Editing a minibinder against a bacterial DUF5659 protein

The target is a bacterial DUF5659 domain-containing protein, and the sequence here may be just one domain of it. The site combines a helix with a short strand near the N-terminus and nearby loops.

Target sequence: MKKPLAFHDIYCVAFADLKGIPIKLTREGNRVIFLLPDEPNTYRVLGEFNNNPSLPLLDFVTHLKKIRAQMIALRG

Starting design, a helical minibinder of 84 residues: SAMERILEFLAQKIRQIKASGGDPEKTARLVDIVAQLLNSKGYSDEEIEEFLRRARRAIIEITGDEAAADRFISELRARVRALQ

This is the structural model for those sequences.
């Protein structure tokens, strides 16, 4: 199994979550790290985020709030 | 290899940014994404510098703009250091 990609940027992670990429969170000291699978679909979605896509704004906000809540819960 | 996948990703996105007029915001986001991809792999300083040399060459080949390539690489190096 490939080592997962480790991201700190909640915005690109929330976009990836909206696109169906399985996101795992892990604690490293006092920080939360977002883990994405190292596979072709992840790279495609990261590229889409980079391209400033049009998307349903409130759907993105929903995913951002979900990821932020998970992050806060993991910190304790 | 993981380095080649990241280089291909970078090259693909540089071509797309050039084709769409060279948007500075897309360029800045690309630096952030590539830095996080490199950080995910735990590369040594030597491996990072090898990536940067290859990335610089690719950007120059795609854009024909050595100064823009140097700026991109400088920002990418700084972002990678900030994540370490």
């Amino acid at each position: 199994m490939k080592k997962p990609l480790a991201f700190h940027d909640i915005y690109c992670v929330a976009f990836a979550d909206l696109k169906g990429i399985p996101i795992k969170l892990t604690r490293e000291g006092n920080r939360v790290i977002f883990l994405l699978p190292d596979e072709p679909n992840t790279y495609r979605v990261l590229g889409e985020f980079n391209n400033n896509p049009s998307l349903p704004l409130l759907d993105f906000v929903t995913h951002l709030k979900k990821i932020r809540a998970q992050m806060i819960a993991l910190r304790g | 290899s993981a380095m080649e996948r990241i280089l291909e990703f970078l090259a693909q996105k540089i071509r797309q940014i050039k084709a769409s007029g060279g948007d500075p915001e897309k360029t800045a986001r690309l630096v952030d994404i590539v830095a996080q991809l490199l950080n995910s792999k735990g590369y040594s300083d030597e491996e990072i510098e090898e990536f940067l040399r290859r990335a610089r060459r690719a950007i120059i080949e795609i854009t024909g703009d050595e100064a823009a390539a140097d700026r991109f690489i400088s920002e990418l190096r700084a972002r990678v250091r900030a994540l370490q």

At the start, binder helix 1 lies against target Y43, L46 and G47. Binder helix 2 runs from target N50 and N51 across to the strand residues L5, A6 and F7. All structures and binding effects here are computed predictions, so don't take them as experimental findings. Each design is built on and compared with the current lead, initially the starting design.

Predicted binding after V80L is about the same. Neither valine nor leucine makes steady contact with the target from this spot on binder helix 4, so the extra carbon has no obvious job at the interface. V80 stays.

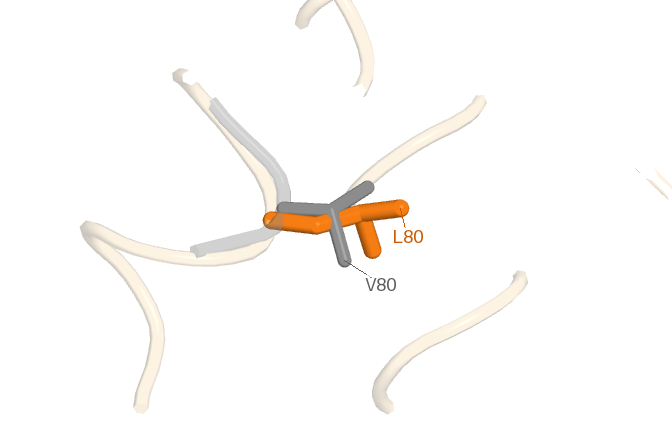
V80L, with no target residue near enough to draw; close-ups show the old side chain in gray, the new one in orange and target residues in blue. These views use one predicted model apiece and draw its polar contacts as dashes; some don't hold up in repeat predictions, and the text doesn't count them.

As a result of S20R, modelled affinity roughly holds. The serine on binder helix 1 has no lasting target contact, and the longer arginine only grazes target N51. The edit is not kept.

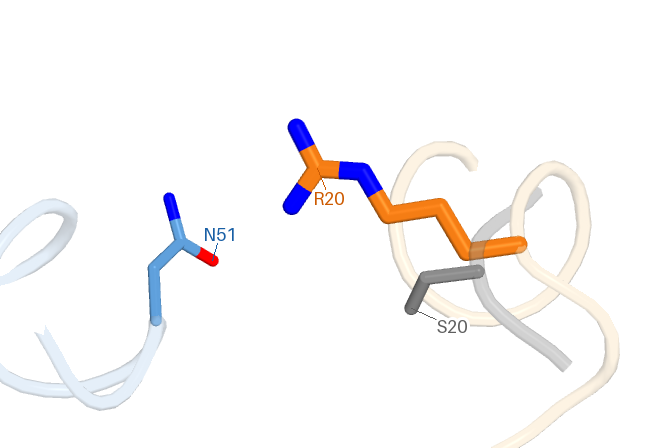
S20R beside target N51.

If S40M were made, binding would probably be badly compromised. S40, on binder helix 2, sits against target L5 and A6 and hydrogen bonds to the A6 backbone. Methionine has no hydroxyl and needs more room, which may be the trouble, but the variant cannot be placed reliably on the target. S40 stays.

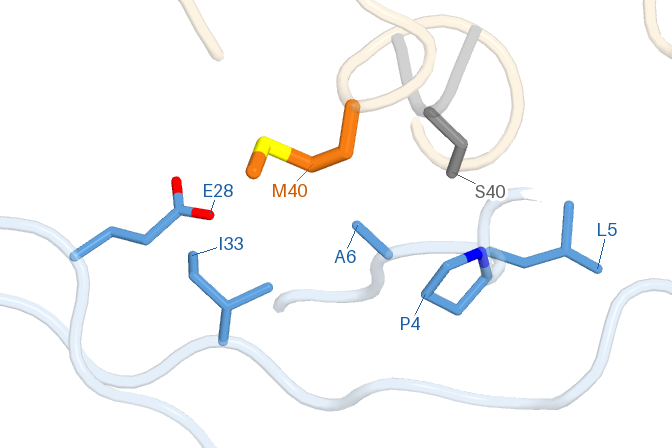
S40M among target P4, L5, A6, E28 and I33.

Swap in R29H and S40I and the binder is predicted to end up much weaker, with no dependable binding position. R29, on binder helix 2, normally rests on target F49 and N50 and hydrogen bonds to the N50 backbone. Histidine has less reach, and isoleucine puts a branched hydrocarbon against the target strand. The previous design makes S40I a suspect, but the effects can't be separated and both edits are dropped.

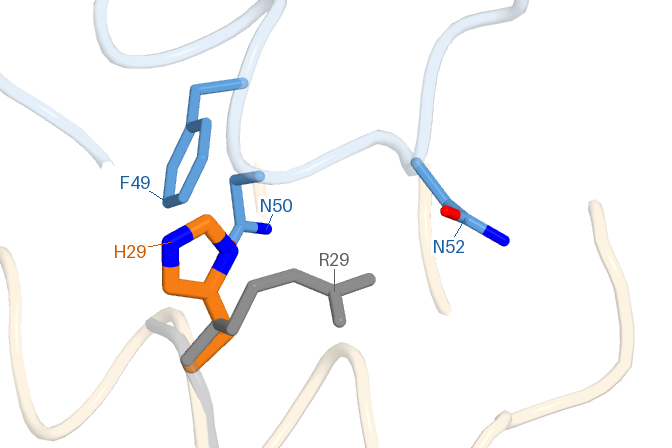
R29H near target F49, N50 and N52, with the variant laid onto the earlier design's pose.

If the binder takes on L30Y and S40F, its engagement with the target will likely be severely impaired. L30, on binder helix 2, touches target N50 and hydrogen bonds to it through its own backbone. Where the two new rings would sit is uncertain, because no convincing complex emerges. Crowding at position 40 is plausible, though L30Y may contribute. Neither is kept.

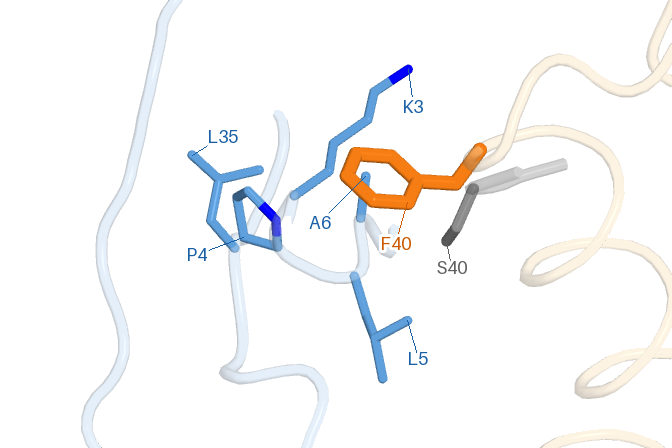
S40F with target K3, P4, L5, A6 and L35.

Binding after K26Y and L30F is computed to be about the same. On binder helix 2, K26 lies against target N51, whereas tyrosine only brushes N50, N51 and N52. F30 still meets target N50, but the hydrogen bonds to N50 from binder positions 29 and 30 go. Binder K13 gains one to target N51 and binder R5 settles against target K2, perhaps compensating. The current lead is unchanged.

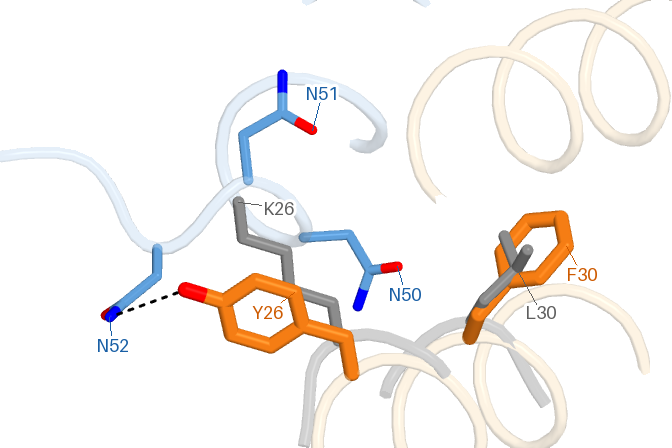
K26Y and L30F beside target N50, N51 and N52.

With Q36E, predicted affinity holds. Q36, on binder helix 2, lies on target F7 and hydrogen bonds to the backbone of H8 and D9. Glutamate has nearly the same shape and can also accept bonds from backbone NH groups. It keeps these contacts and adds packing and a hydrogen bond with target H8, for no clear benefit. Q36 stays.

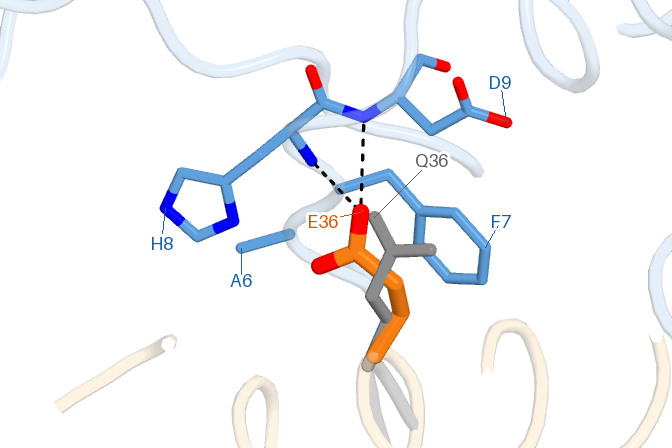
Q36E with target A6, F7, H8 and D9.

If A2S and K13Q were made, binding would probably be improved. Both are on binder helix 1, where position 2 has no steady target contact either way. K13 leans on target G47, while Q13 hydrogen bonds to target N51, and the backbone of binder K26 gains a bond to target N50. A neutral amide may suit these asparagines, though neither edit is tested alone. Both are carried forward in the new current lead.

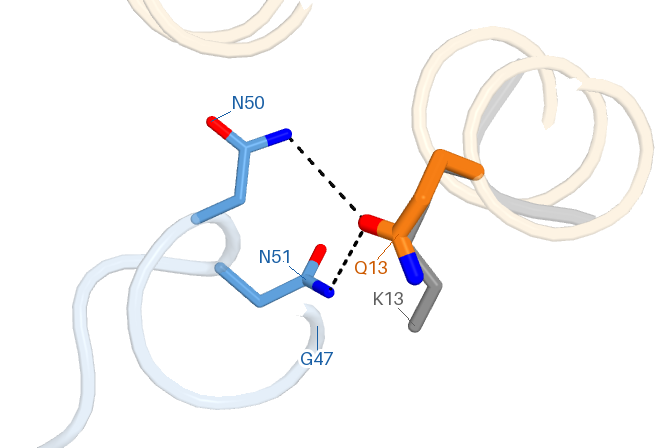
K13Q near target G47, N50 and N51.

Swap in E75R and the design is expected to bind much like the current lead. This charge reversal is on binder helix 4, where neither side chain engages the target steadily. Binder Q16 picks up a contact with target N51, to no evident effect. E75 stays.

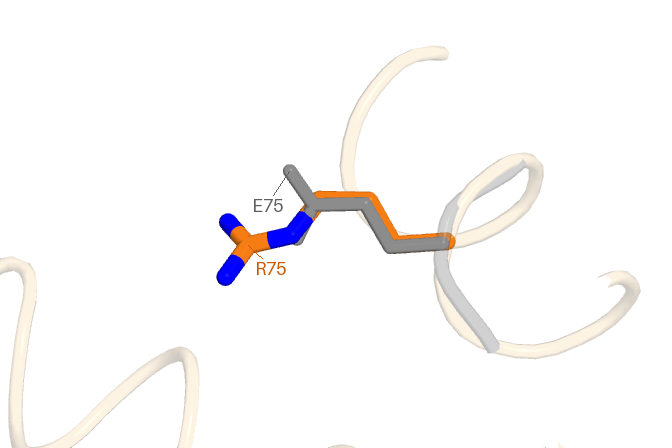
E75R, with no target residue close enough to show.

If the binder takes on Q13S, its engagement will likely be preserved. The short serine loses the hydrogen bond to target N51, but binder K26 forms one instead. So the Q13 bond looks dispensable, possibly because another donor can cover for it. The current lead keeps Q13.

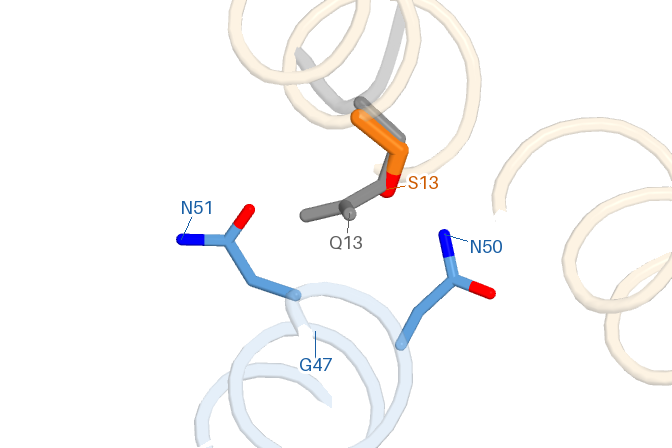
Q13S with target G47, N50 and N51.

Modelled binding after K26D and S40F is far weaker. Aspartate only skims target N50, giving up the lysine's backbone bond to N50 and its contact with N51, and binder Q13 loses N51 too. Phenylalanine rests on target P4 in place of the serine's contacts with K3, L5 and A6. Both ends of the helix 2 interface are disturbed, so the blame may be shared. Both edits are dropped.

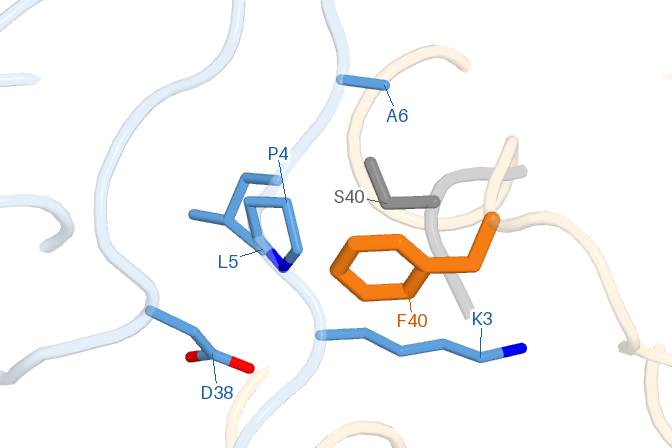
S40F among target K3, P4, L5, A6 and D38.

As a result of I6R and Q36I, predicted affinity decreases sharply, and the bound arrangement becomes uncertain. I6, on binder helix 1, makes only glancing contact with target Y43, and arginine puts a charge in its place. Isoleucine at binder position 36 can't reproduce the side-chain hydrogen bonds to the backbone of target H8 and D9. Either change could matter, and neither is kept.

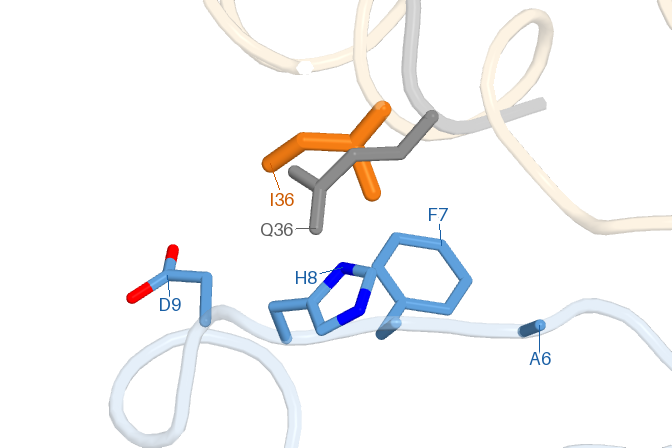
Q36I beside target A6, F7, H8 and D9.

If I33N were made, binding would probably be compromised. I33, midway along binder helix 2, nestles against target F7, L46 and N50. Asparagine keeps L46 and hydrogen bonds to N50 but lets go of F7. The bonds from binder K26 to target N50 and binder Q36 to target D9 also go. New contacts from binder R5, L37 and K41 apparently don't make up for a polar group on a hydrophobic patch. I33 stays.

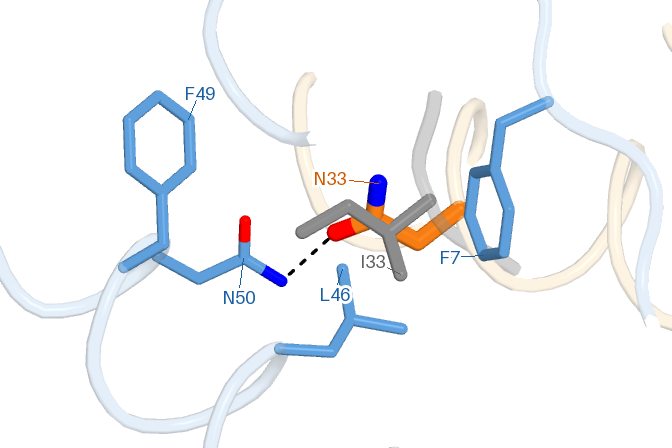
I33N with target F7, L46, F49 and N50.

Swap in S40Y and the prediction is a much weaker binder. Tyrosine spreads over target K3, P4, A6 and L35, and binder K41 gains contacts with target K3. However, the serine's bond to the A6 backbone and its contact with L5 disappear, and binder I33 comes off target L46. The ring may keep helix 2 from seating closely even while touching more residues. S40 stays.

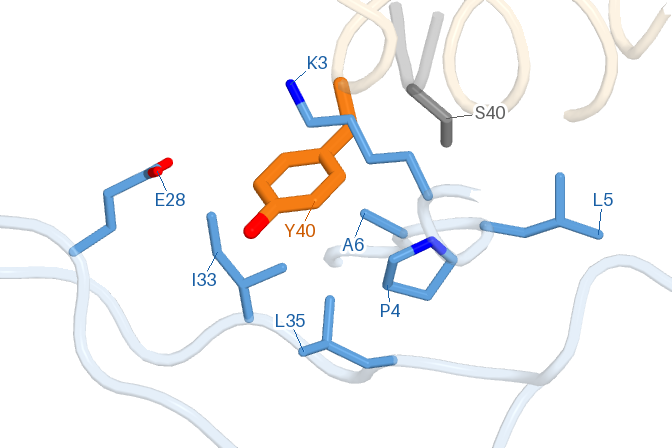
S40Y among target residues including K3, P4, L5, A6 and L35.

If the binder takes on R5E, its hold on the target will likely be preserved. R5, on binder helix 1, forms a salt bridge with target D38 and lies against P40 and Y43, but is also near the positive target K2. Glutamate loses these contacts and sits near the negative D38 instead. Each charge has an unfriendly neighbour, which may partly explain the tie. R5 stays.

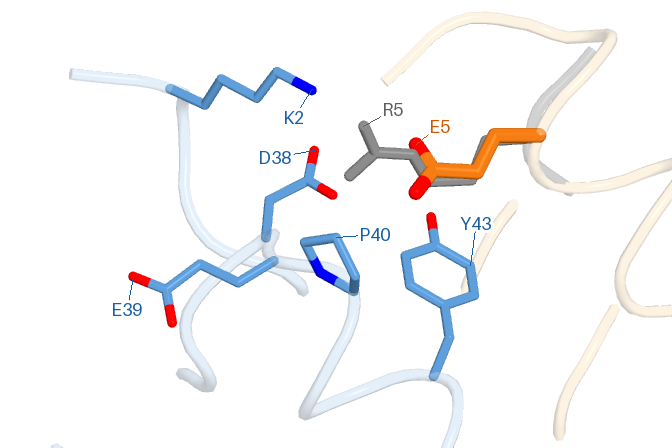
R5E near target K2, D38, E39, P40 and Y43.

Binding after R5N and I6A is predicted to be far weaker. Of the arginine's target contacts, asparagine keeps only Y43, and alanine loses the isoleucine's faint touch on that ring. The contacts don't explain so large a drop, given that R5E is tolerated. I6 might support the binder's own fold, but no design isolates it. Both edits are dropped.

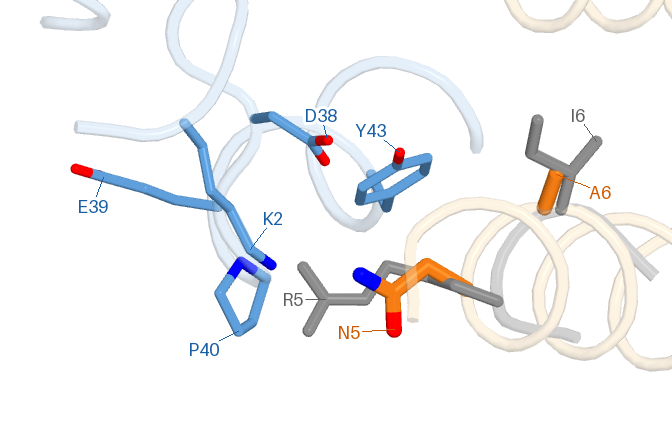
R5N and I6A with target K2, D38, E39, P40 and Y43.

As a result of I33V, computed affinity decreases. Valine still meets target F7 and L46 but, one carbon shorter, no longer reaches N50. Together with I33N, this suggests the position needs both hydrophobic character and enough length. I33 stays.

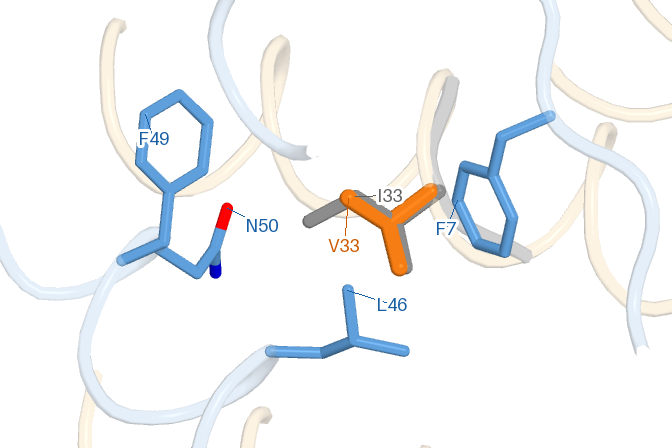
I33V beside target F7, L46, F49 and N50.

If L30Y were made on its own, binding would probably suffer. In the current lead, L30 only just reaches target N50. Tyrosine presses on N50 and hydrogen bonds to target N51, which binder Q16 now touches too. Meanwhile binder Q13 loses its bond to N51 and binder K26 its backbone bond to N50, so the tyrosine may disrupt more than it adds. L30 stays.

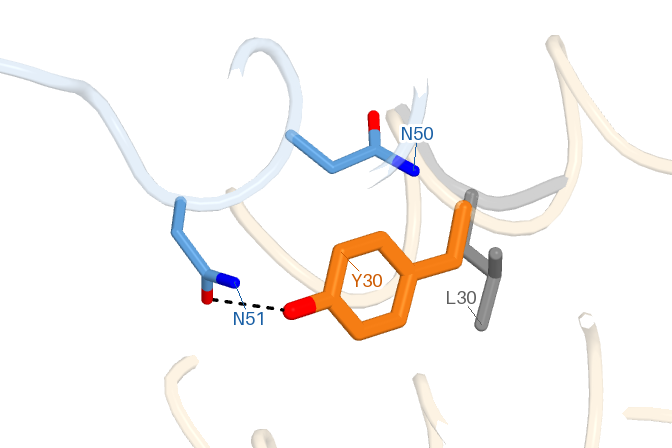
L30Y with target N50 and N51.

Swap in K26Q and the design ends up a stronger binder in the prediction. Glutamine keeps the bond from its own backbone to target N50, lies against that residue, and adds hydrogen bonds to the N50 backbone and to target N51. An amide can both donate and accept, which probably suits these asparagines better than lysine's donor-only tip. Binder S40 loses its backbone bond to target K3, but the edit is kept.

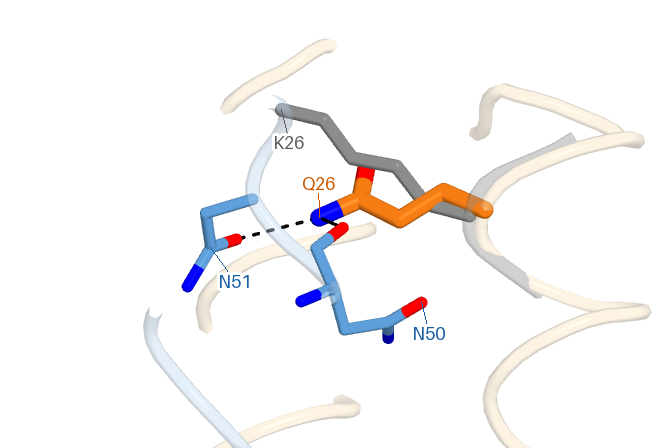
K26Q beside target N50 and N51.

That last design, carrying A2S, K13Q and K26Q, is the best overall. It is predicted to bind far better than the start, and its interface is modelled with confidence.

Final design: SSMERILEFLAQQIRQIKASGGDPEQTARLVDIVAQLLNSKGYSDEEIEEFLRRARRAIIEITGDEAAADRFISELRARVRALQ

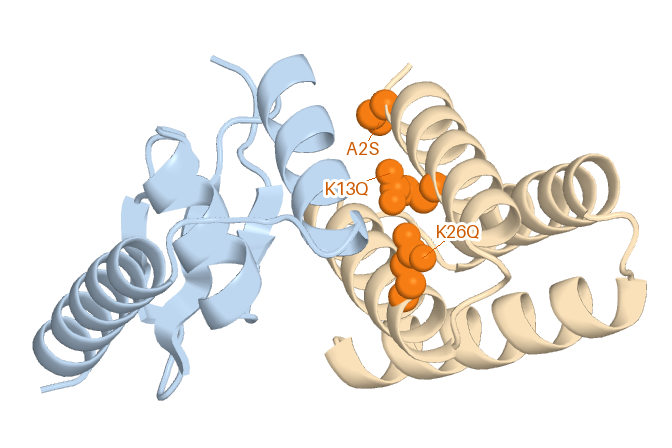
The final complex, with the target in pale blue, the binder in pale orange and side chains that differ from the start as orange spheres.

For this target, the predictions favor a hydrophobic centre with polar contacts on either side. In the centre, binder F9 covers target Y43, L46 and G47, and binder L37 covers target L5, F7 and Y43, though neither is tested by an edit. Binder position 33 bridges target F7, L46 and N50, and isoleucine does better there than a shorter or polar side chain.

Around target N50 and N51, the predictions favor neutral amides, clearly at binder position 26 and more tentatively at 13, with binder R29 adding hydrogen bonds to N50. On the other side, they favor glutamine or glutamate at binder position 36 for the backbone of target H8 and D9, and a small serine at binder position 40 for the backbone of target A6.

They disfavor every larger residue tried at binder position 40, as well as tyrosine at 30. Treat binder I6 with caution, since both paired edits that replace it fare very badly. The charge reversal at binder position 5 and the edits at 20, 75 and 80 make little predicted difference.